Mutating a minibinder against a DUF306 protein

The target is a DUF306 domain-containing protein, or possibly one domain of it: MLKTILTSSCSVLTLTMVGCATMSNPSTERNLNELQGKNWVLSEIYGTKIATNSAQSDVPSIQFDNVSVSGSDGCNRFGGGYAVKGTEIKFSNFASSAQACLNATDIPQKYSQALTQVTHYDSSKNELKFLNTDGQVILKFNNLN

The starting design is a 72-residue minibinder: NRKKLEEMYRRYRKFEREYRKLLREVREFLRTSSGGDDDDKDKAWILEEKLENFQINYRQFLKEFREVLKQQ

Folding the sequences together gives this model.
Amino acid sequence: MLKTILTSSCSVLTLTMVGCATMSNPSTERNLNELQGKNWVLSEIYGTKIATNSAQSDVPSIQFDNVSVSGSDGCNRFGGGYAVKGTEIKFSNFASSAQACLNATDIPQKYSQALTQVTHYDSSKNELKFLNTDGQVILKFNNLN
Amino acid sequence: NRKKLEEMYRRYRKFEREYRKLLREVREFLRTSSGGDDDDKDKAWILEEKLENFQINYRQFLKEFREVLKQQ
């Protein structure tokens, strides 16, 4: 696959991609379709529900487009790349803004640390779960439309 | 109708930009890779899956585009 793309020029991209369509992994396609284009709002970290008090909440969130991931850790915005295969997910090239966080909750730190442990995901219409290598669900998100 | 065709063209241009970005990432990986360590294996996995993810998304876009063209 990598060799095939290196031989292609940009001027023939559209034609080769159409003519070379192959059967994708059905679970990858299904999971990716449910993951993308939604605003996922954090509901749990390591099984502990996140308080939804509007007076204090910048609740962490995450969104996926075709190639990029972006979101908020509750204080700073972050972004980067991602890739998936079946139920596996890996993040790459994360960068975040550097605002001073006036509210001293530890949710932004816990969320950011939990993201570094993510190796798998399970996405559905209304819920996204991130899992670690041991198969533990470490983050849950809701899609509130 | 014409608004849907204009939207499909905007989405096509976005895919073109994404593909060029992926090509730059592949070229940079090949330029900097020492071959075979665990960090290089992770980067290679990510690049291969980004390309497969791109194909999935682009194939779905082409299906939508063909449906729009049938309604002309």

Every structure here is computed, and every outcome reflects a predicted interface rather than a measured affinity.

1. Ser33Ala removes a hydroxyl from the loop between the binder's two helices, where the serine has no steady contact with the target. The variant ranks about the same, so the starting sequence remains the working design. Ala33 also stays clear of the target. Elsewhere, binder Ile56 and Arg59 gain contacts with target Thr28 and Ser24, while binder Gln60 loses its hydrogen bonds to target Glu29 and Asn33, changes that may offset each other.

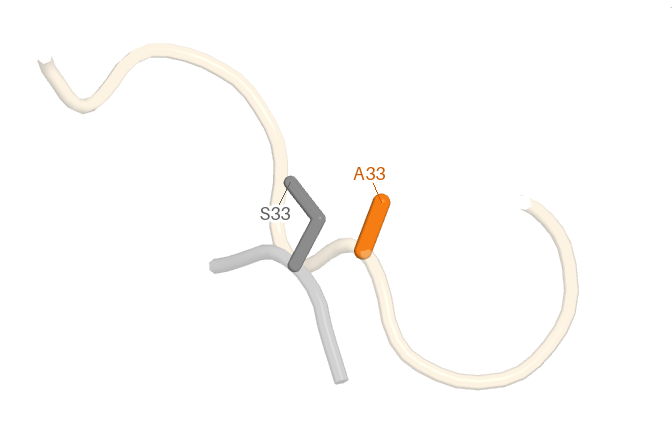
Ser33Ala, with the old side chain gray and the new one orange; target residues, blue in close-ups, are too distant to be drawn here. In every panel, a dashed line is a polar contact in that particular model; some don't hold up in repeat predictions, and the text doesn't count them.

2. Ser34Gln lengthens the next loop residue, another serine without a regular partner on the target. Predicted binding is essentially unchanged, and the mutation is not kept. The glutamine finds no partner either, which suggests that one solvent-facing polar group has simply replaced another.

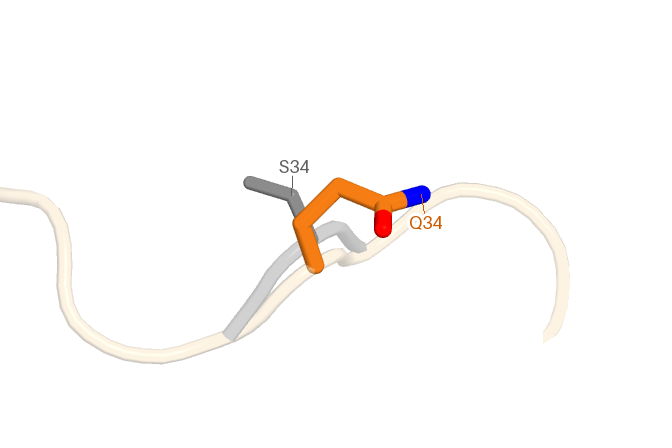
Ser34Gln, with the old binder laid onto the new pose and no target residue near enough to draw.

3. Val26Arg puts a long, positively charged side chain in the first helix, where valine rests against target Leu2 and Leu6. The variant comes out ahead in the prediction and becomes the working design. Arg26 trades that packing for a hydrogen bond to the backbone of target Leu6, and binder Trp45 adds a contact with target Val84. Arginine's reach and hydrogen-bond donors probably let it use a backbone carbonyl that valine cannot.

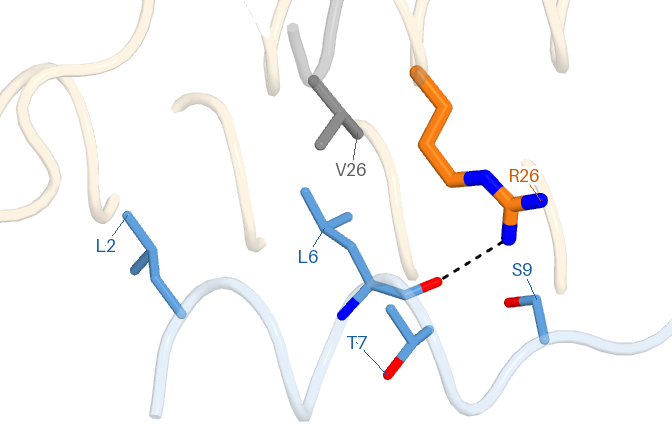
Val26Arg beside target Leu2, Leu6, Thr7 and Ser9.

4. Leu30Ile moves the branch point of a first-helix side chain that lies against target Leu6. Predicted affinity holds about level, and Leu30 stays. Isoleucine meets the same target leucine, so this hydrophobic contact seems to accept either shape.

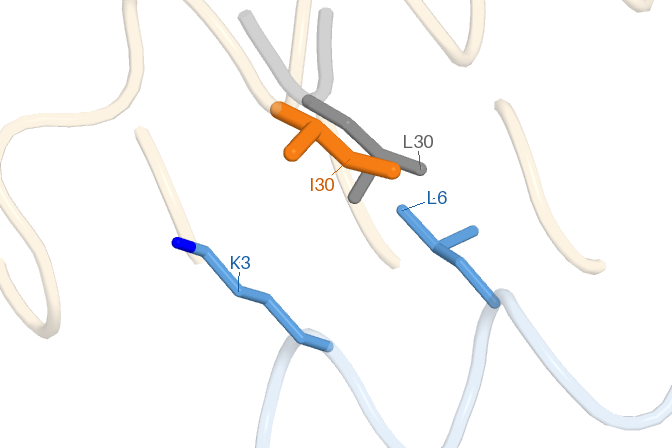
Leu30Ile with target Lys3 and Leu6.

5. Asn53Val changes a second-helix residue that touches target Leu32 and hydrogen-bonds to the backbone of target Val84. The variant ranks far worse and is dropped. It cannot be placed reliably on the target, so its contacts are unknown. Valine's side chain cannot form the backbone hydrogen bond, a plausible cause of the loss, though its branched shape may also fit poorly.

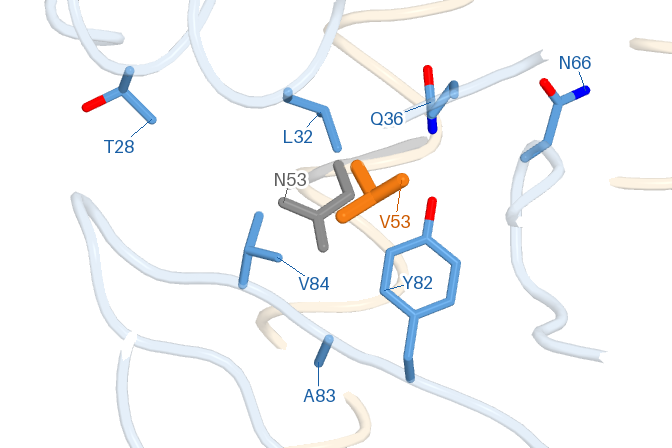
Asn53Val among target residues including Leu32, Asn66, Tyr82 and Val84.

6. Glu16Gln neutralizes a first-helix residue that makes no lasting contact with the target. The prediction puts the two designs about even, and Glu16 is retained. Gln16 just grazes target Leu13. Binder Tyr58 gains a hydrogen bond to the backbone of target Thr14, and binder Leu62 and Phe65 meet target Leu15. Extra contacts in a model do not necessarily improve its ranking.

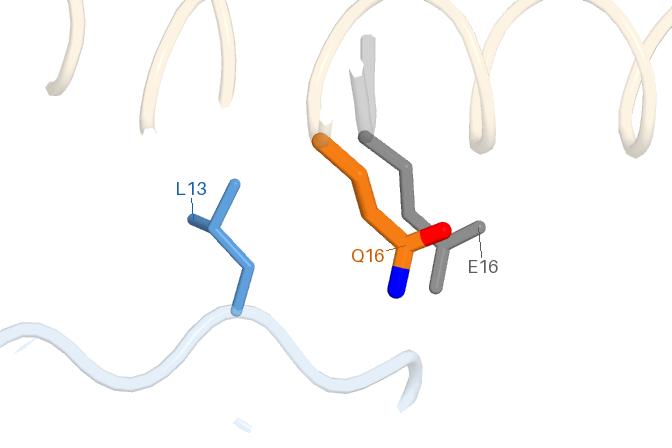
Glu16Gln next to target Leu13.

7. Leu47Arg and Glu49Trp arrive together in the second helix. Leu47 only brushes target Leu6, while Glu49 lies against target Lys85. Predicted binding is far weaker, and neither mutation is carried forward. No dependable binding arrangement emerges. Tryptophan removes a negative charge beside the target lysine, and arginine brings charge near a hydrophobic residue. Either could be harmful, but this variant cannot separate them.

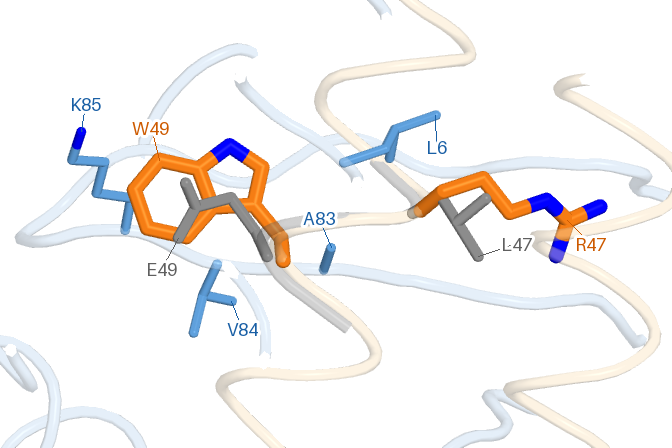
Leu47Arg and Glu49Trp laid onto the earlier design's pose, with target Leu6, Ala83, Val84 and Lys85.

8. Tyr58Phe takes the hydroxyl off a second-helix ring that has no steady target contact in the working design. The ranking hardly moves, so Tyr58 remains. Phenylalanine likewise finds no consistent partner, although binder Ile56 picks up target Thr28. The hydroxyl appears to matter little in this pose.

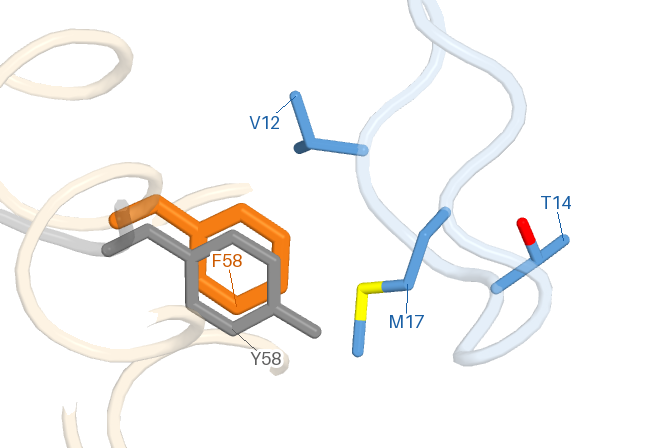
Tyr58Phe with target Val12, Thr14 and Met17.

9. Trp45Tyr shrinks a second-helix aromatic residue that spreads across target strand residues Ala83, Val84, Lys85, Glu88 and Lys90. The variant comes out far behind in the prediction, and Trp45 stays. The model no longer settles on a trustworthy pose. Lysine and glutamate have nonpolar stems beneath their charged tips, and tryptophan's broad double ring probably covers this surface in a way that tyrosine's single ring cannot.

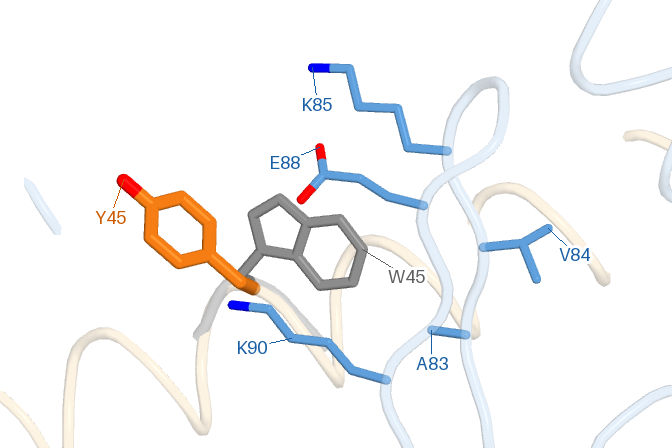
Trp45Tyr laid onto the earlier design's pose, with target Ala83, Val84, Lys85, Glu88 and Lys90.

10. Glu48Leu makes a second-helix position hydrophobic, replacing a glutamate that leans on target Ile5 and hydrogen-bonds to target Ser9. Predicted affinity is much lower, and the working design is unchanged. The variant's placement is too uncertain to read contacts from. Leucine could in principle pack against isoleucine, but it cannot accept a hydrogen bond from serine, so the missing polar group may be responsible.

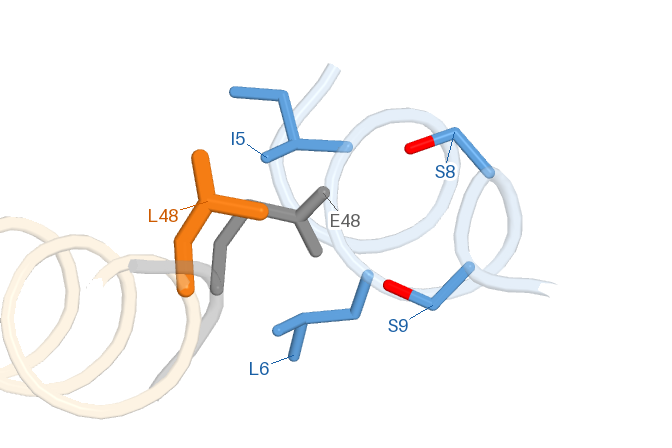
Glu48Leu laid onto the earlier design's pose, with target Ile5, Leu6, Ser8 and Ser9.

11. Ser33Ile adds a bulky, branched side chain to the loop, where serine now lightly touches target Leu2. This variant ranks far worse and is set aside. Ile33 makes no stable target contact, and binder Lys50 loses its packing against target Tyr82. These changes do not readily explain so large a drop. Since alanine is tolerated here in the starting design, isoleucine's bulk or its effect on loop shape is a likelier cause than the lost hydroxyl.

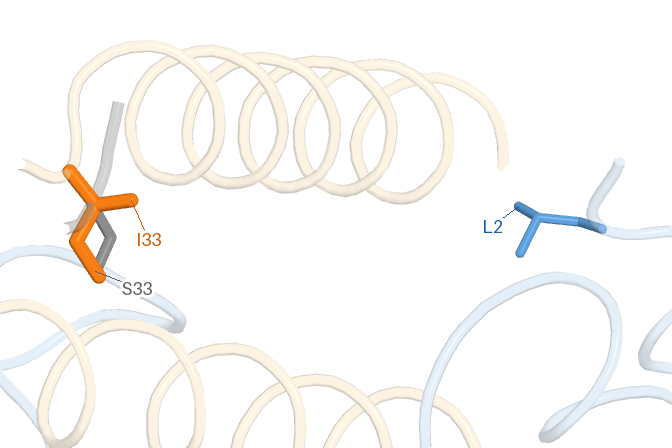
Ser33Ile near target Leu2.

12. Asn57Gln adds one methylene to a second-helix amide that sits against target Asn66. Predicted binding is much weaker, so Asn57 is kept. Gln57 still meets Asn66, and it also packs against and hydrogen-bonds to target Gln36. The contacts alone do not account for the result; perhaps the longer, more flexible side chain is harder to accommodate here.

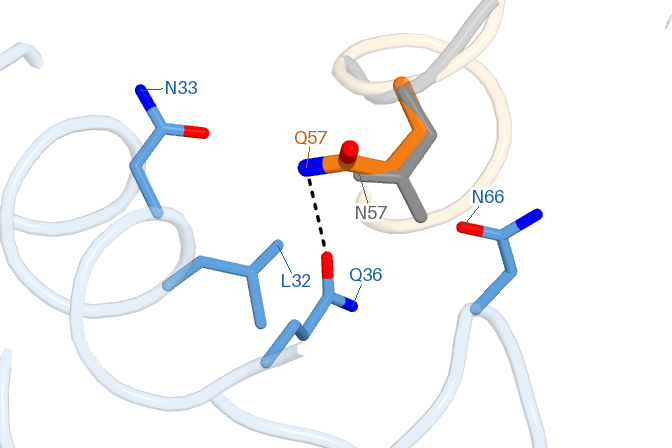
Asn57Gln with target Leu32, Asn33, Gln36 and Asn66.

13. Arg26Gln puts a shorter, neutral side chain in place of the arginine that hydrogen-bonds to the backbone of target Leu6. The variant comes out behind in the prediction, and Arg26 stays. Gln26 has no regular target partner, the binder shifts, and binder Asn57 gains a hydrogen bond to target Asn66. With both valine and glutamine trailing arginine, reach or positive charge seems to count for more than polarity alone.

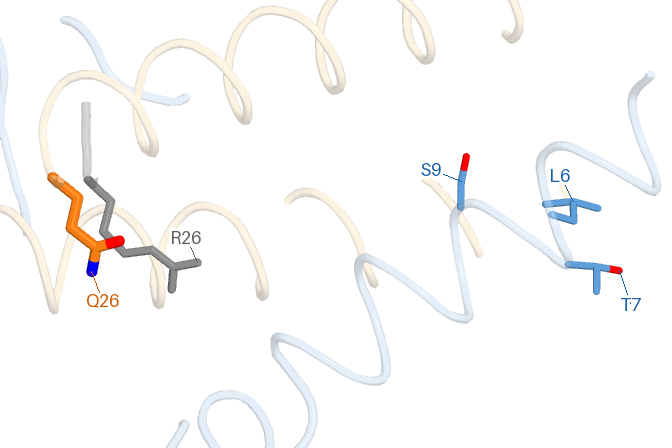
Arg26Gln with target Leu6, Thr7 and Ser9.

14. Arg26Trp and Lys41Ile replace two positive residues with hydrophobic ones. Arg26 bonds to the backbone of target Leu6, while Lys41, in the second helix, makes only glancing contact with target Leu2. Predicted affinity is far lower, and both mutations are discarded. The prediction offers no convincing pose. Losing arginine's hydrogen bond would fit the other results at position 26, but Lys41Ile may contribute too.

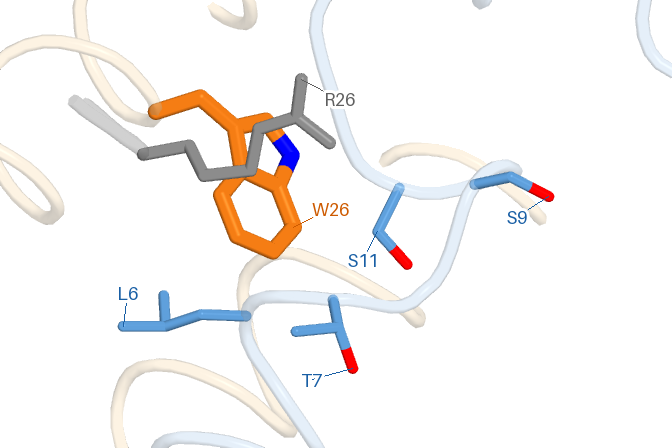
Arg26Trp with target Leu6, Thr7, Ser9 and Ser11.

15. Lys50Met swaps a second-helix lysine that lies against target Tyr82 for an uncharged side chain of similar length. Predicted binding is stronger, and this becomes the working design, with Arg26 still in place. Met50 packs against target Ala83. Binder Asp42 and Phe54 gain packing with target Lys90 and Val67, respectively, while binder Trp45 loses target Val84. Methionine probably suits this strand surface because it offers flexible nonpolar packing without the cost of partly burying a charge.

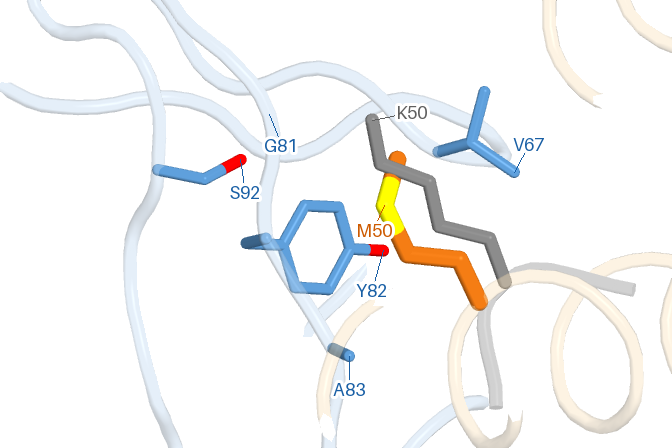
Lys50Met with target Val67, Gly81, Tyr82, Ala83 and Ser92.

16. Gly35Pro and Phe54Asn alter the loop and the second helix together. Gly35 has no steady target contact, while Phe54 rests on target Val67. The variant ranks better, and both mutations join the working design. Pro35 remains without a partner, and Asn54 only skims target Asn66 and Val67. The binder shifts, bringing its Leu22 onto target Val67 and its Met50 onto target Gly81 and Tyr82. Binder Glu18 loses packing with target Asn66 and Val67, and binder Glu49 loses its salt bridge to target Lys85. Proline may stiffen the loop, or removing the large ring may let the helices settle closer, but neither mutation can be credited alone.

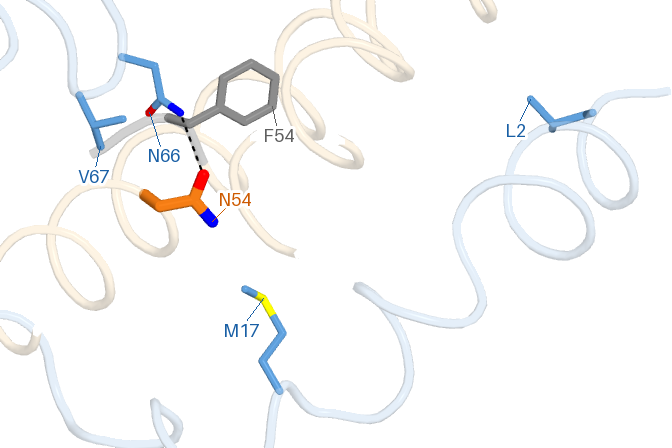
Phe54Asn with target Leu2, Met17, Asn66 and Val67.

The best design overall carries Val26Arg, Gly35Pro, Lys50Met and Phe54Asn. It ranks far better than the start, and its interface is predicted with confidence.

Its sequence is: NRKKLEEMYRRYRKFEREYRKLLRERREFLRTSSPGDDDDKDKAWILEEMLENNQINYRQFLKEFREVLKQQ

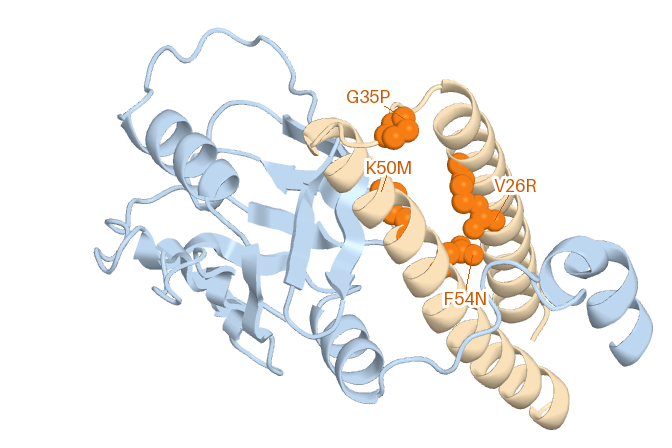
The final complex, with the target pale blue, the binder pale orange and the side chains that differ from the start as orange spheres.

The predictions favor a binder whose second helix lies along the target's strands from Gly81 to Ser92. Binder position 45 wants tryptophan's broad ring, and position 50 does better with flexible, nonpolar methionine, which ends up touching target Val67, Gly81, Tyr82 and Ala83. Short amides suit binder positions 53 and 57: Asn53 hydrogen-bonds to the backbone of target Val84, and Asn57 to target Gln36 and Asn66. Around them, binder Lys14 and Asp42 form modelled salt bridges with target Asp65 and Lys90, though no variant tests these.

Arginine is the favored residue among those tried at binder position 26, and glutamate is preferred to leucine at 48, although neither keeps a steady target contact in the final pose. Pro35 and Asn54 are supported only as a pair. Conservative mutations at binder positions 16, 30, 34 and 58 make little predicted difference.

The predictions argue against shrinking the binder's Trp45, lengthening Asn57, replacing Glu48 or Asn53 with hydrophobic residues, or putting isoleucine at loop position 33. They also disfavor the pairs Leu47Arg with Glu49Trp and Arg26Trp with Lys41Ile. In these models, the target rewards nonpolar packing on its strands, provided the polar side chains that hydrogen-bond around that patch stay in place.